Mutations in a minibinder against an AlpA family transcriptional regulator

The surface covered by this binder consisted of helices and adjoining loops on an AlpA family transcriptional regulator from Enterobacterales, with both nonpolar and polar side chains exposed. The binder, a 66-residue miniprotein, met it with two helices. All structures and effects described here were predicted, and none rests on a measurement.

Target sequence: MKAAIRKNVLLQMVPLSESTIYALEQKGLFPKRFALTKRAVAWDKEEVENWLKTQQKNNHSPAQDAARQNLTKAPKRSGAKIQE

Starting binder sequence: MSRLERQLAGVRRRLDRLNRIIQRLVREGAGKHQRRIDRNQTRTQANVQRWVRLTAAIAAARAAAQ

Predicted starting complex, target first:
Amino acid sequence: MKAAIRKNVLLQMVPLSESTIYALEQKGLFPKRFALTKRAVAWDKEEVENWLKTQQKNNHSPAQDAARQNLTKAPKRSGAKIQE
Amino acid sequence: MSRLERQLAGVRRRLDRLNRIIQRLVREGAGKHQRRIDRNQTRTQANVQRWVRLTAAIAAARAAAQ
Repeated sequence: MKAAIRKNVLLQMVPLSESTIYALEQKGLFPKRFALTKRAVAWDKEEVENWLKTQQKNNHSPAQDAARQNLTKAPKRSGAKIQE
Repeated sequence: MSRLERQLAGVRRRLDRLNRIIQRLVREGAGKHQRRIDRNQTRTQANVQRWVRLTAAIAAARAAAQ
């Protein structure tokens, strides 16, 4: 993971509301957020960019999205460059 | 305004409407409304695909004009 993005950057990258993103995450149809710190969540920027590319091509099963299904608690990641 | 930009604006309006519908359904009770949320998410995904394609096409057209 090379960069983590917070909610404000995520909402600039995708035309989705926080509620829609949450609902998609629960179904395994959007990159899952993770704990950046004890009090902050983020998304992997590359995962979001890859998700967007998948939407453009339309010729892949979303199986790779489903493979990430550990699911109700964001895992922690550290060492990433933070973009806000 | 180009044809692509007009199409993108229309897709964005549809996405905004779908986002508001999903937000309301989640607020009212996601478990109670799960089938309706799923239906609107399917429509959202189709429009995200259009949005991504239009955004890329506009970016390519602007780059070619430079």

Each mutant was made from the running best, initially the starting design, and compared with it. The D38E change, in the binder's second helix, was predicted to hurt binding. Asp38 had formed a salt bridge with target Lys27, and the longer glutamate kept that bridge while also resting against the lysine. These contacts did not explain the loss.

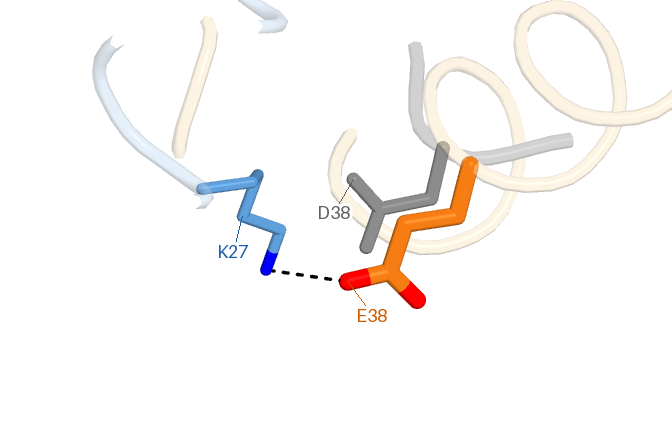
D38E beside target Lys27, with the old side chain in gray, the new one in orange and the target in blue. The close-ups each come from a single predicted structure, whose polar contacts are dashed; the text counts only contacts that most of the models share.

The Q49E mutant was expected to lose much of its affinity. Gln49, on the second helix, had lain against target Gln55 and Asn58 and hydrogen bonded to the latter. With glutamate, the binder could not be placed reliably. Glutamate has nearly the same shape but is charged and cannot donate a hydrogen bond, and either difference may have mattered.

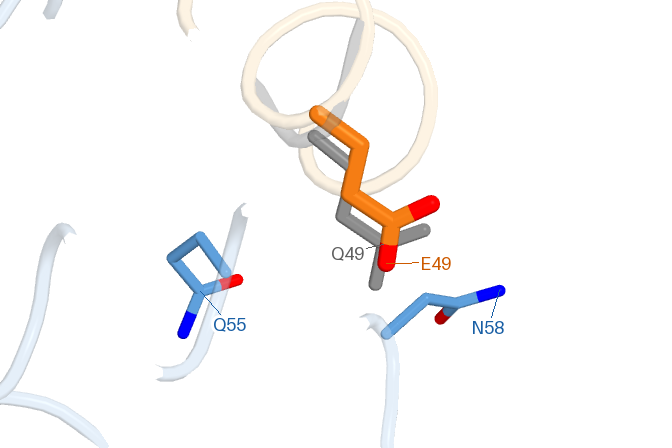
Q49E with target Gln55 and Asn58.

In the presence of Q41D, modelled binding appeared greatly diminished. Gln41, also on the second helix, had touched target Ala23 and Leu24 and hydrogen bonded to the Ala23 backbone. No dependable complex emerged for the mutant. A short, charged side chain probably suited this nonpolar patch poorly.

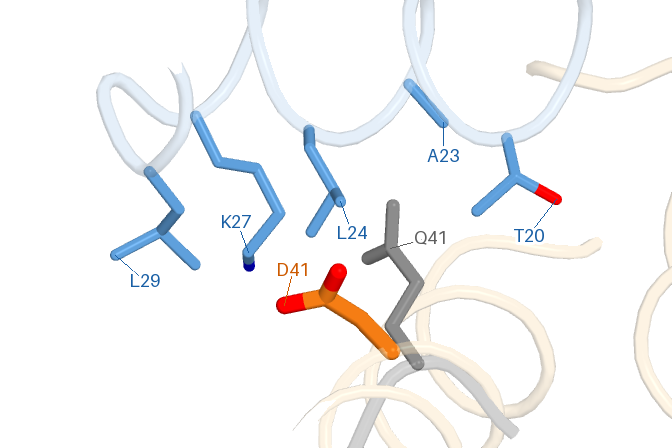
Q41D overlaid on the earlier design's pose, near target Ala23, Leu24 and Lys27.

Within the binder's first helix, L15V sharply decreased predicted affinity. Leu15 had rested against target Pro15, in a loop, and with valine the binder's position became uncertain. Valine is also hydrophobic but is one carbon smaller, so it may have fallen short of the proline ring.

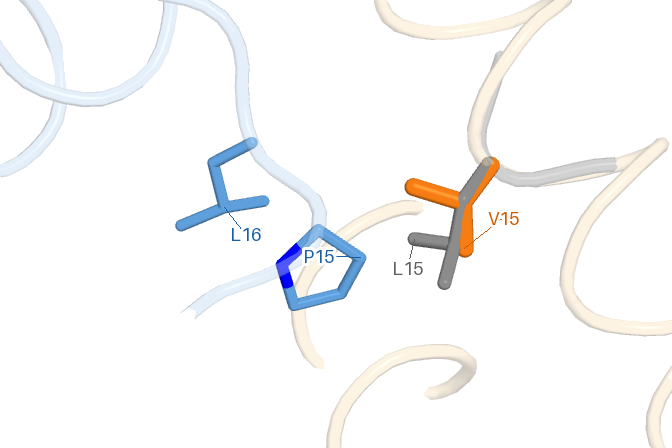
L15V with target Pro15 and Leu16.

The Q23M change was computed to hurt binding badly. Gln23, on the first helix, had contacted target Ser19, whereas methionine left the binder without a well-defined fit. A polar amide may be the better neighbor for the serine hydroxyl, although no hydrogen bond had been seen between them.

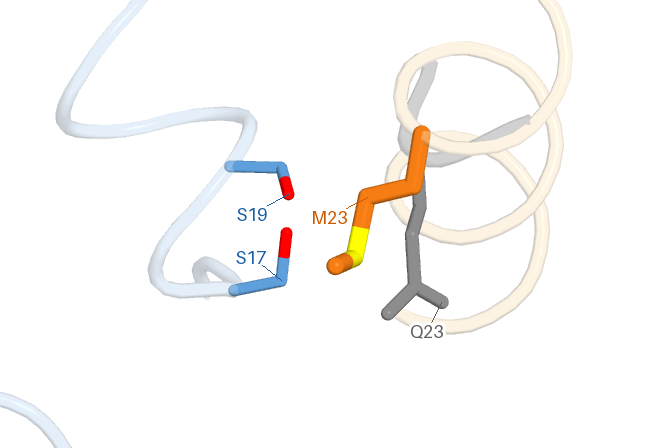
Q23M overlaid on the earlier design's pose, near target Ser17 and Ser19.

The T44Y+V52N mutant was predicted to lose a great deal of affinity. On the second helix, Thr44 had only grazed target Leu16 and Thr20, while Val52 had leaned on target Gln56. The mutant gave no trustworthy arrangement. Tyrosine could have crowded the interface, or asparagine could have spoiled the valine's packing, but the effects could not be separated.

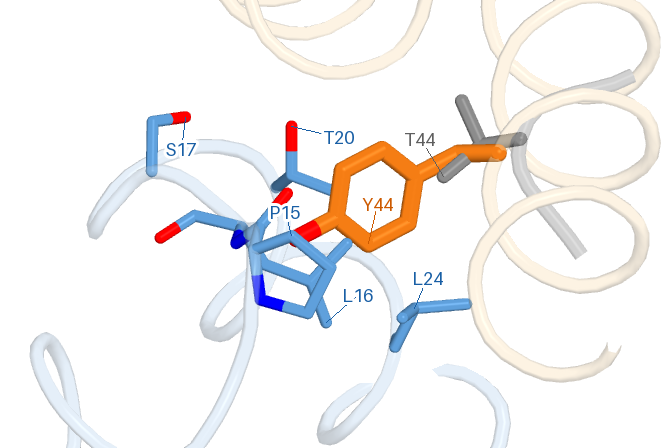
T44Y overlaid on the earlier design's pose, near target Leu16, Thr20 and Leu24.

With L15F+R53K, computed binding appeared much weaker. Binder Leu15 had contacted target Pro15, and Arg53, on the second helix, had lain along target Gln56 and hydrogen bonded to its backbone. The new complex was too uncertain to read. Phenylalanine's bulk and lysine's shorter reach were both plausible causes.

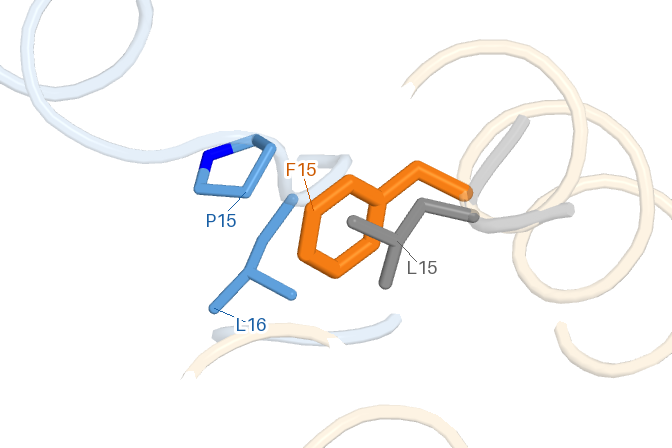
L15F overlaid on the earlier design's pose, near target Pro15 and Leu16.

Within the second helix, V48M+Q49R left predicted affinity about the same. The binder sat differently, however. Val48 had fitted against target Trp51 and Gln55, whereas Met48 met target Pro15, and Arg49 had no lasting partner in place of target Gln55 and Asn58. A similar outcome thus concealed a different interface, and the pair was not kept.

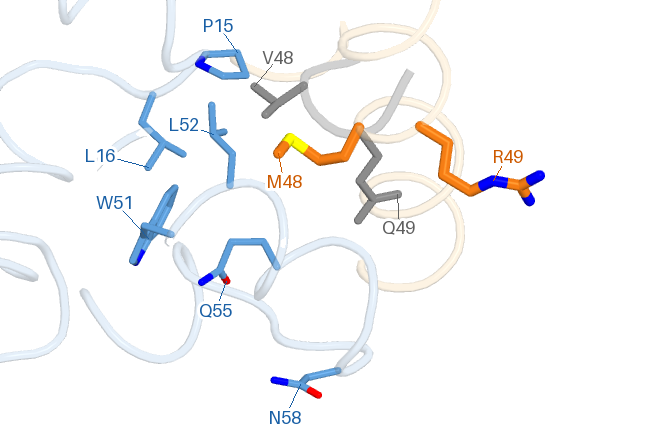
V48M+Q49R with target Pro15, Trp51, Gln55 and Asn58.

The V48T change was predicted to hurt binding severely. Binder Val48 had nestled against target Trp51 and Gln55, but the threonine mutant found no convincing placement. Threonine swaps a methyl group for a hydroxyl with little change in shape, which suggested that polarity was costly beside the tryptophan ring.

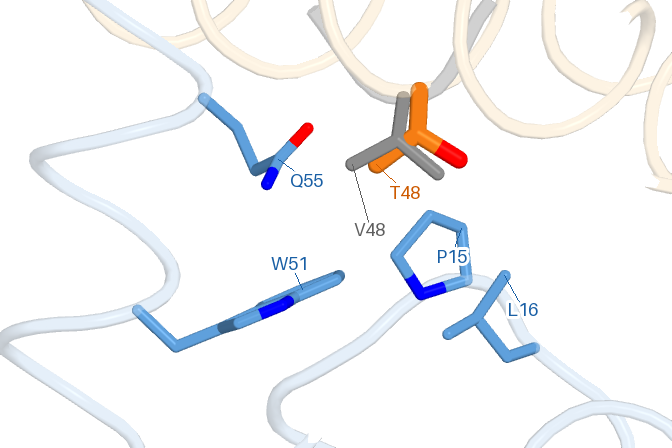
V48T with target Pro15, Leu16, Trp51 and Gln55.

The W51Y mutant was expected to suffer a large loss of affinity. The binder's own Trp51, on the second helix, had lain against target Pro15, and tyrosine left the complex poorly defined. Aromatic rings pair well with proline, and the smaller, more polar ring perhaps covered it less effectively.

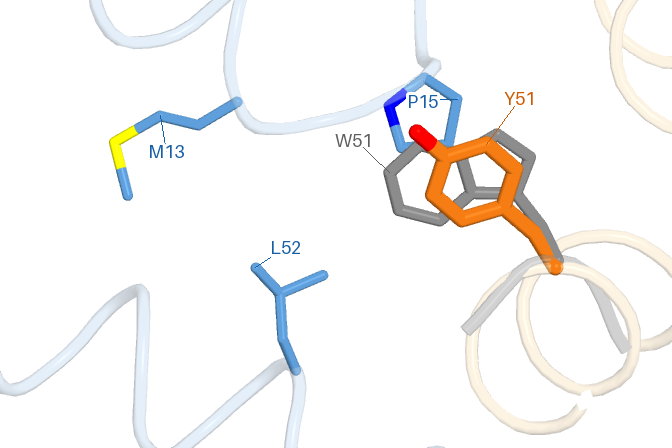
Binder mutation W51Y with target Met13, Pro15 and Leu52.

In the presence of V26M, modelled binding appeared enhanced. Val26, on the first helix, had made no consistent contact, but Met26 reached target Ser19, Tyr22 and Ala23. Its long, flexible side chain probably helped by burying more of that target helix. This mutant replaced the starting design as the running best.

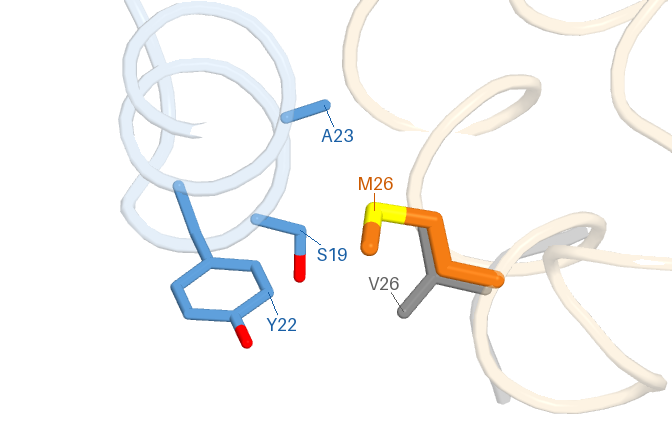
V26M with target Ser19, Tyr22 and Ala23.

Within the binder, G10R+Q45M increased predicted affinity. Position 10, on the first helix, had no stable target contact as glycine or arginine. On the second helix, Gln45 had merely brushed target Leu29 and Gln55, whereas Met45 settled against target Leu24 and Trp51. Binder Gln49 also gained hydrogen bonds to the backbone of target Gln55 and Asn58. The new hydrophobic packing was a plausible explanation, but neither mutation was tested alone. Both were carried forward alongside V26M.

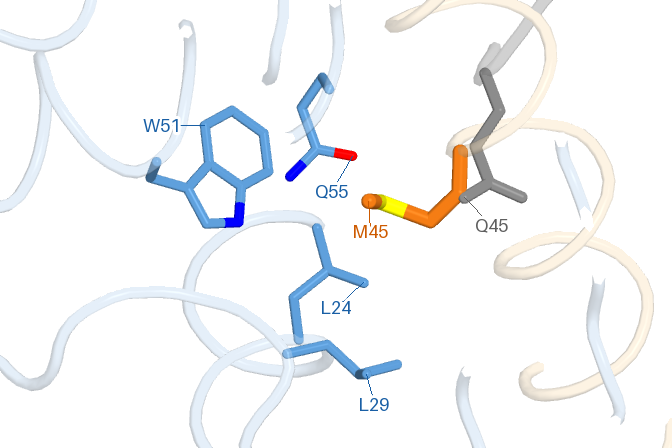
Q45M with target Leu24, Leu29, Trp51 and Gln55.

The R12D change was computed to hurt binding. Arg12, on the first helix, had rested on target Pro15, and aspartate did not maintain that contact. Since the arginine had shown no salt bridge to the target, its long side chain probably served as a packing surface.

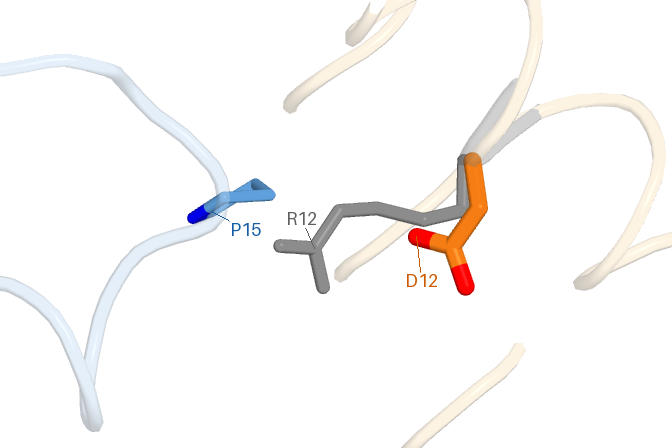
R12D with target Pro15.

The Q23L+V48M mutant was predicted to lose affinity heavily. Binder Gln23 had touched target Ser19, and binder Val48 had touched target Trp51 and Gln55, but their replacements could not be located with confidence. The result echoed Q23M, another nonpolar substitution at that site, although Met48 could also have contributed.

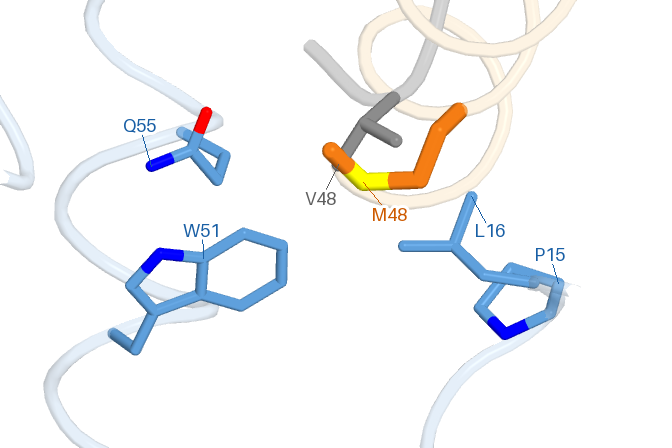
V48M with target Pro15, Leu16, Trp51 and Gln55.

With Q41L, predicted binding appeared stronger. Binder Leu41 gave up the glutamine's hydrogen bond to the backbone of target Ala23, stayed against Ala23 and Leu24, and added contact with target Lys27. Taken with Q41D, this suggested that nonpolar coverage was worth more here than the hydrogen bond. Q41L joined the running best.

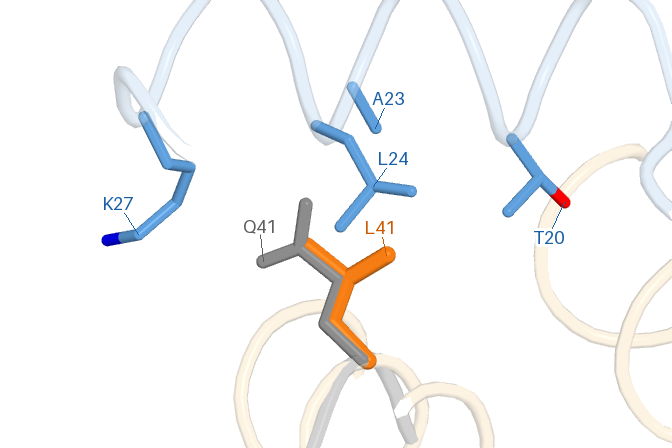
Q41L with target Thr20, Ala23, Leu24 and Lys27.

Within the first helix, L15I did not appreciably alter computed affinity. Isoleucine preserved the contact with target Pro15. Elsewhere, binder Arg53 gained a hydrogen bond to target Asn59, and binder Val48 lost touch with target Gln55. Isoleucine branches like valine but matches leucine in size, so size seemed the likelier problem with L15V. The running best kept Leu15.

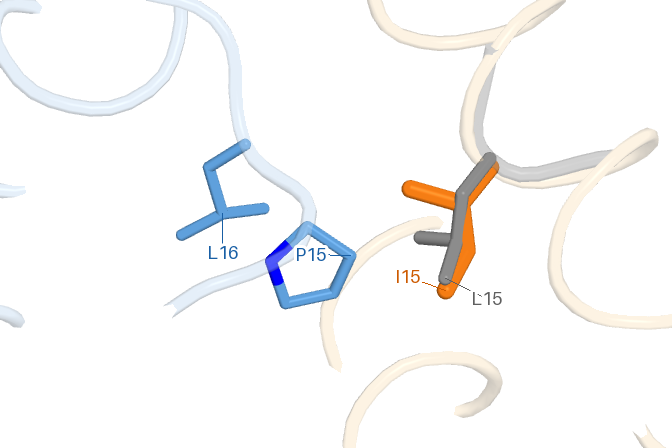
L15I with target Pro15 and Leu16.

The R53N change was predicted to be roughly neutral for binding. Binder Asn53 still lay against target Gln56, without arginine's hydrogen bond to its backbone. Binder Val52 gained contact with target Gln55, while binder Gln49 lost its bond to the backbone of target Asn58. Arginine's charge and hydrogen bond thus seemed dispensable in this design, though the mutation was not kept.

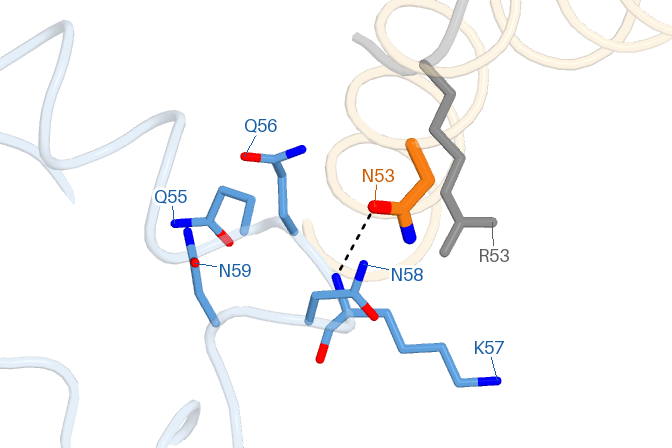
R53N with target Gln55, Gln56, Asn58 and Asn59.

The best design overall was G10R+V26M+Q41L+Q45M. It was predicted to bind far better than the start, and its interface was modelled with confidence.

Final binder sequence: MSRLERQLARVRRRLDRLNRIIQRLMREGAGKHQRRIDRNLTRTMANVQRWVRLTAAIAAARAAAQ

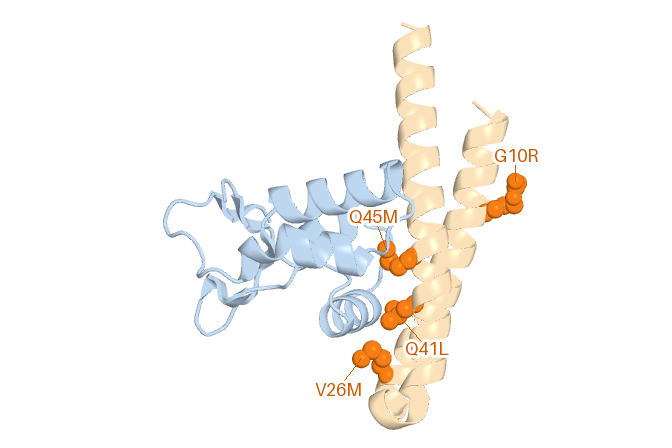
The whole final complex, with the target in pale blue, the binder in pale orange and side chains that differ from the start as orange spheres.

The predictions favored a binder that covered the target's helices with nonpolar side chains: methionine at 26 against target Ser19, Tyr22 and Ala23, leucine at 41 against target Ala23, Leu24 and Lys27, and valine at 48 against target Trp51. Methionine at 45 fitted this pattern, though it was only tested with G10R. Around target Pro15, they favored tryptophan at binder position 51, leucine or isoleucine at 15, and arginine over aspartate at 12.

The favored polar residues on the binder were Gln23 beside target Ser19, Asp38 paired with target Lys27, and Gln49 bonding to the backbone of target Gln55 and Asn58, while position 53 accepted arginine or asparagine. Binder Asn19, which hydrogen bonded to the target's Pro15 loop and Thr20, and its neighbor Ile22 also lay in the interface but were never varied. The changes to avoid, by these predictions, were acidic residues at 12, 41 or 49, a longer acid at 38, smaller side chains at 15 or 51, a hydroxyl at 48, and nonpolar replacements at 23.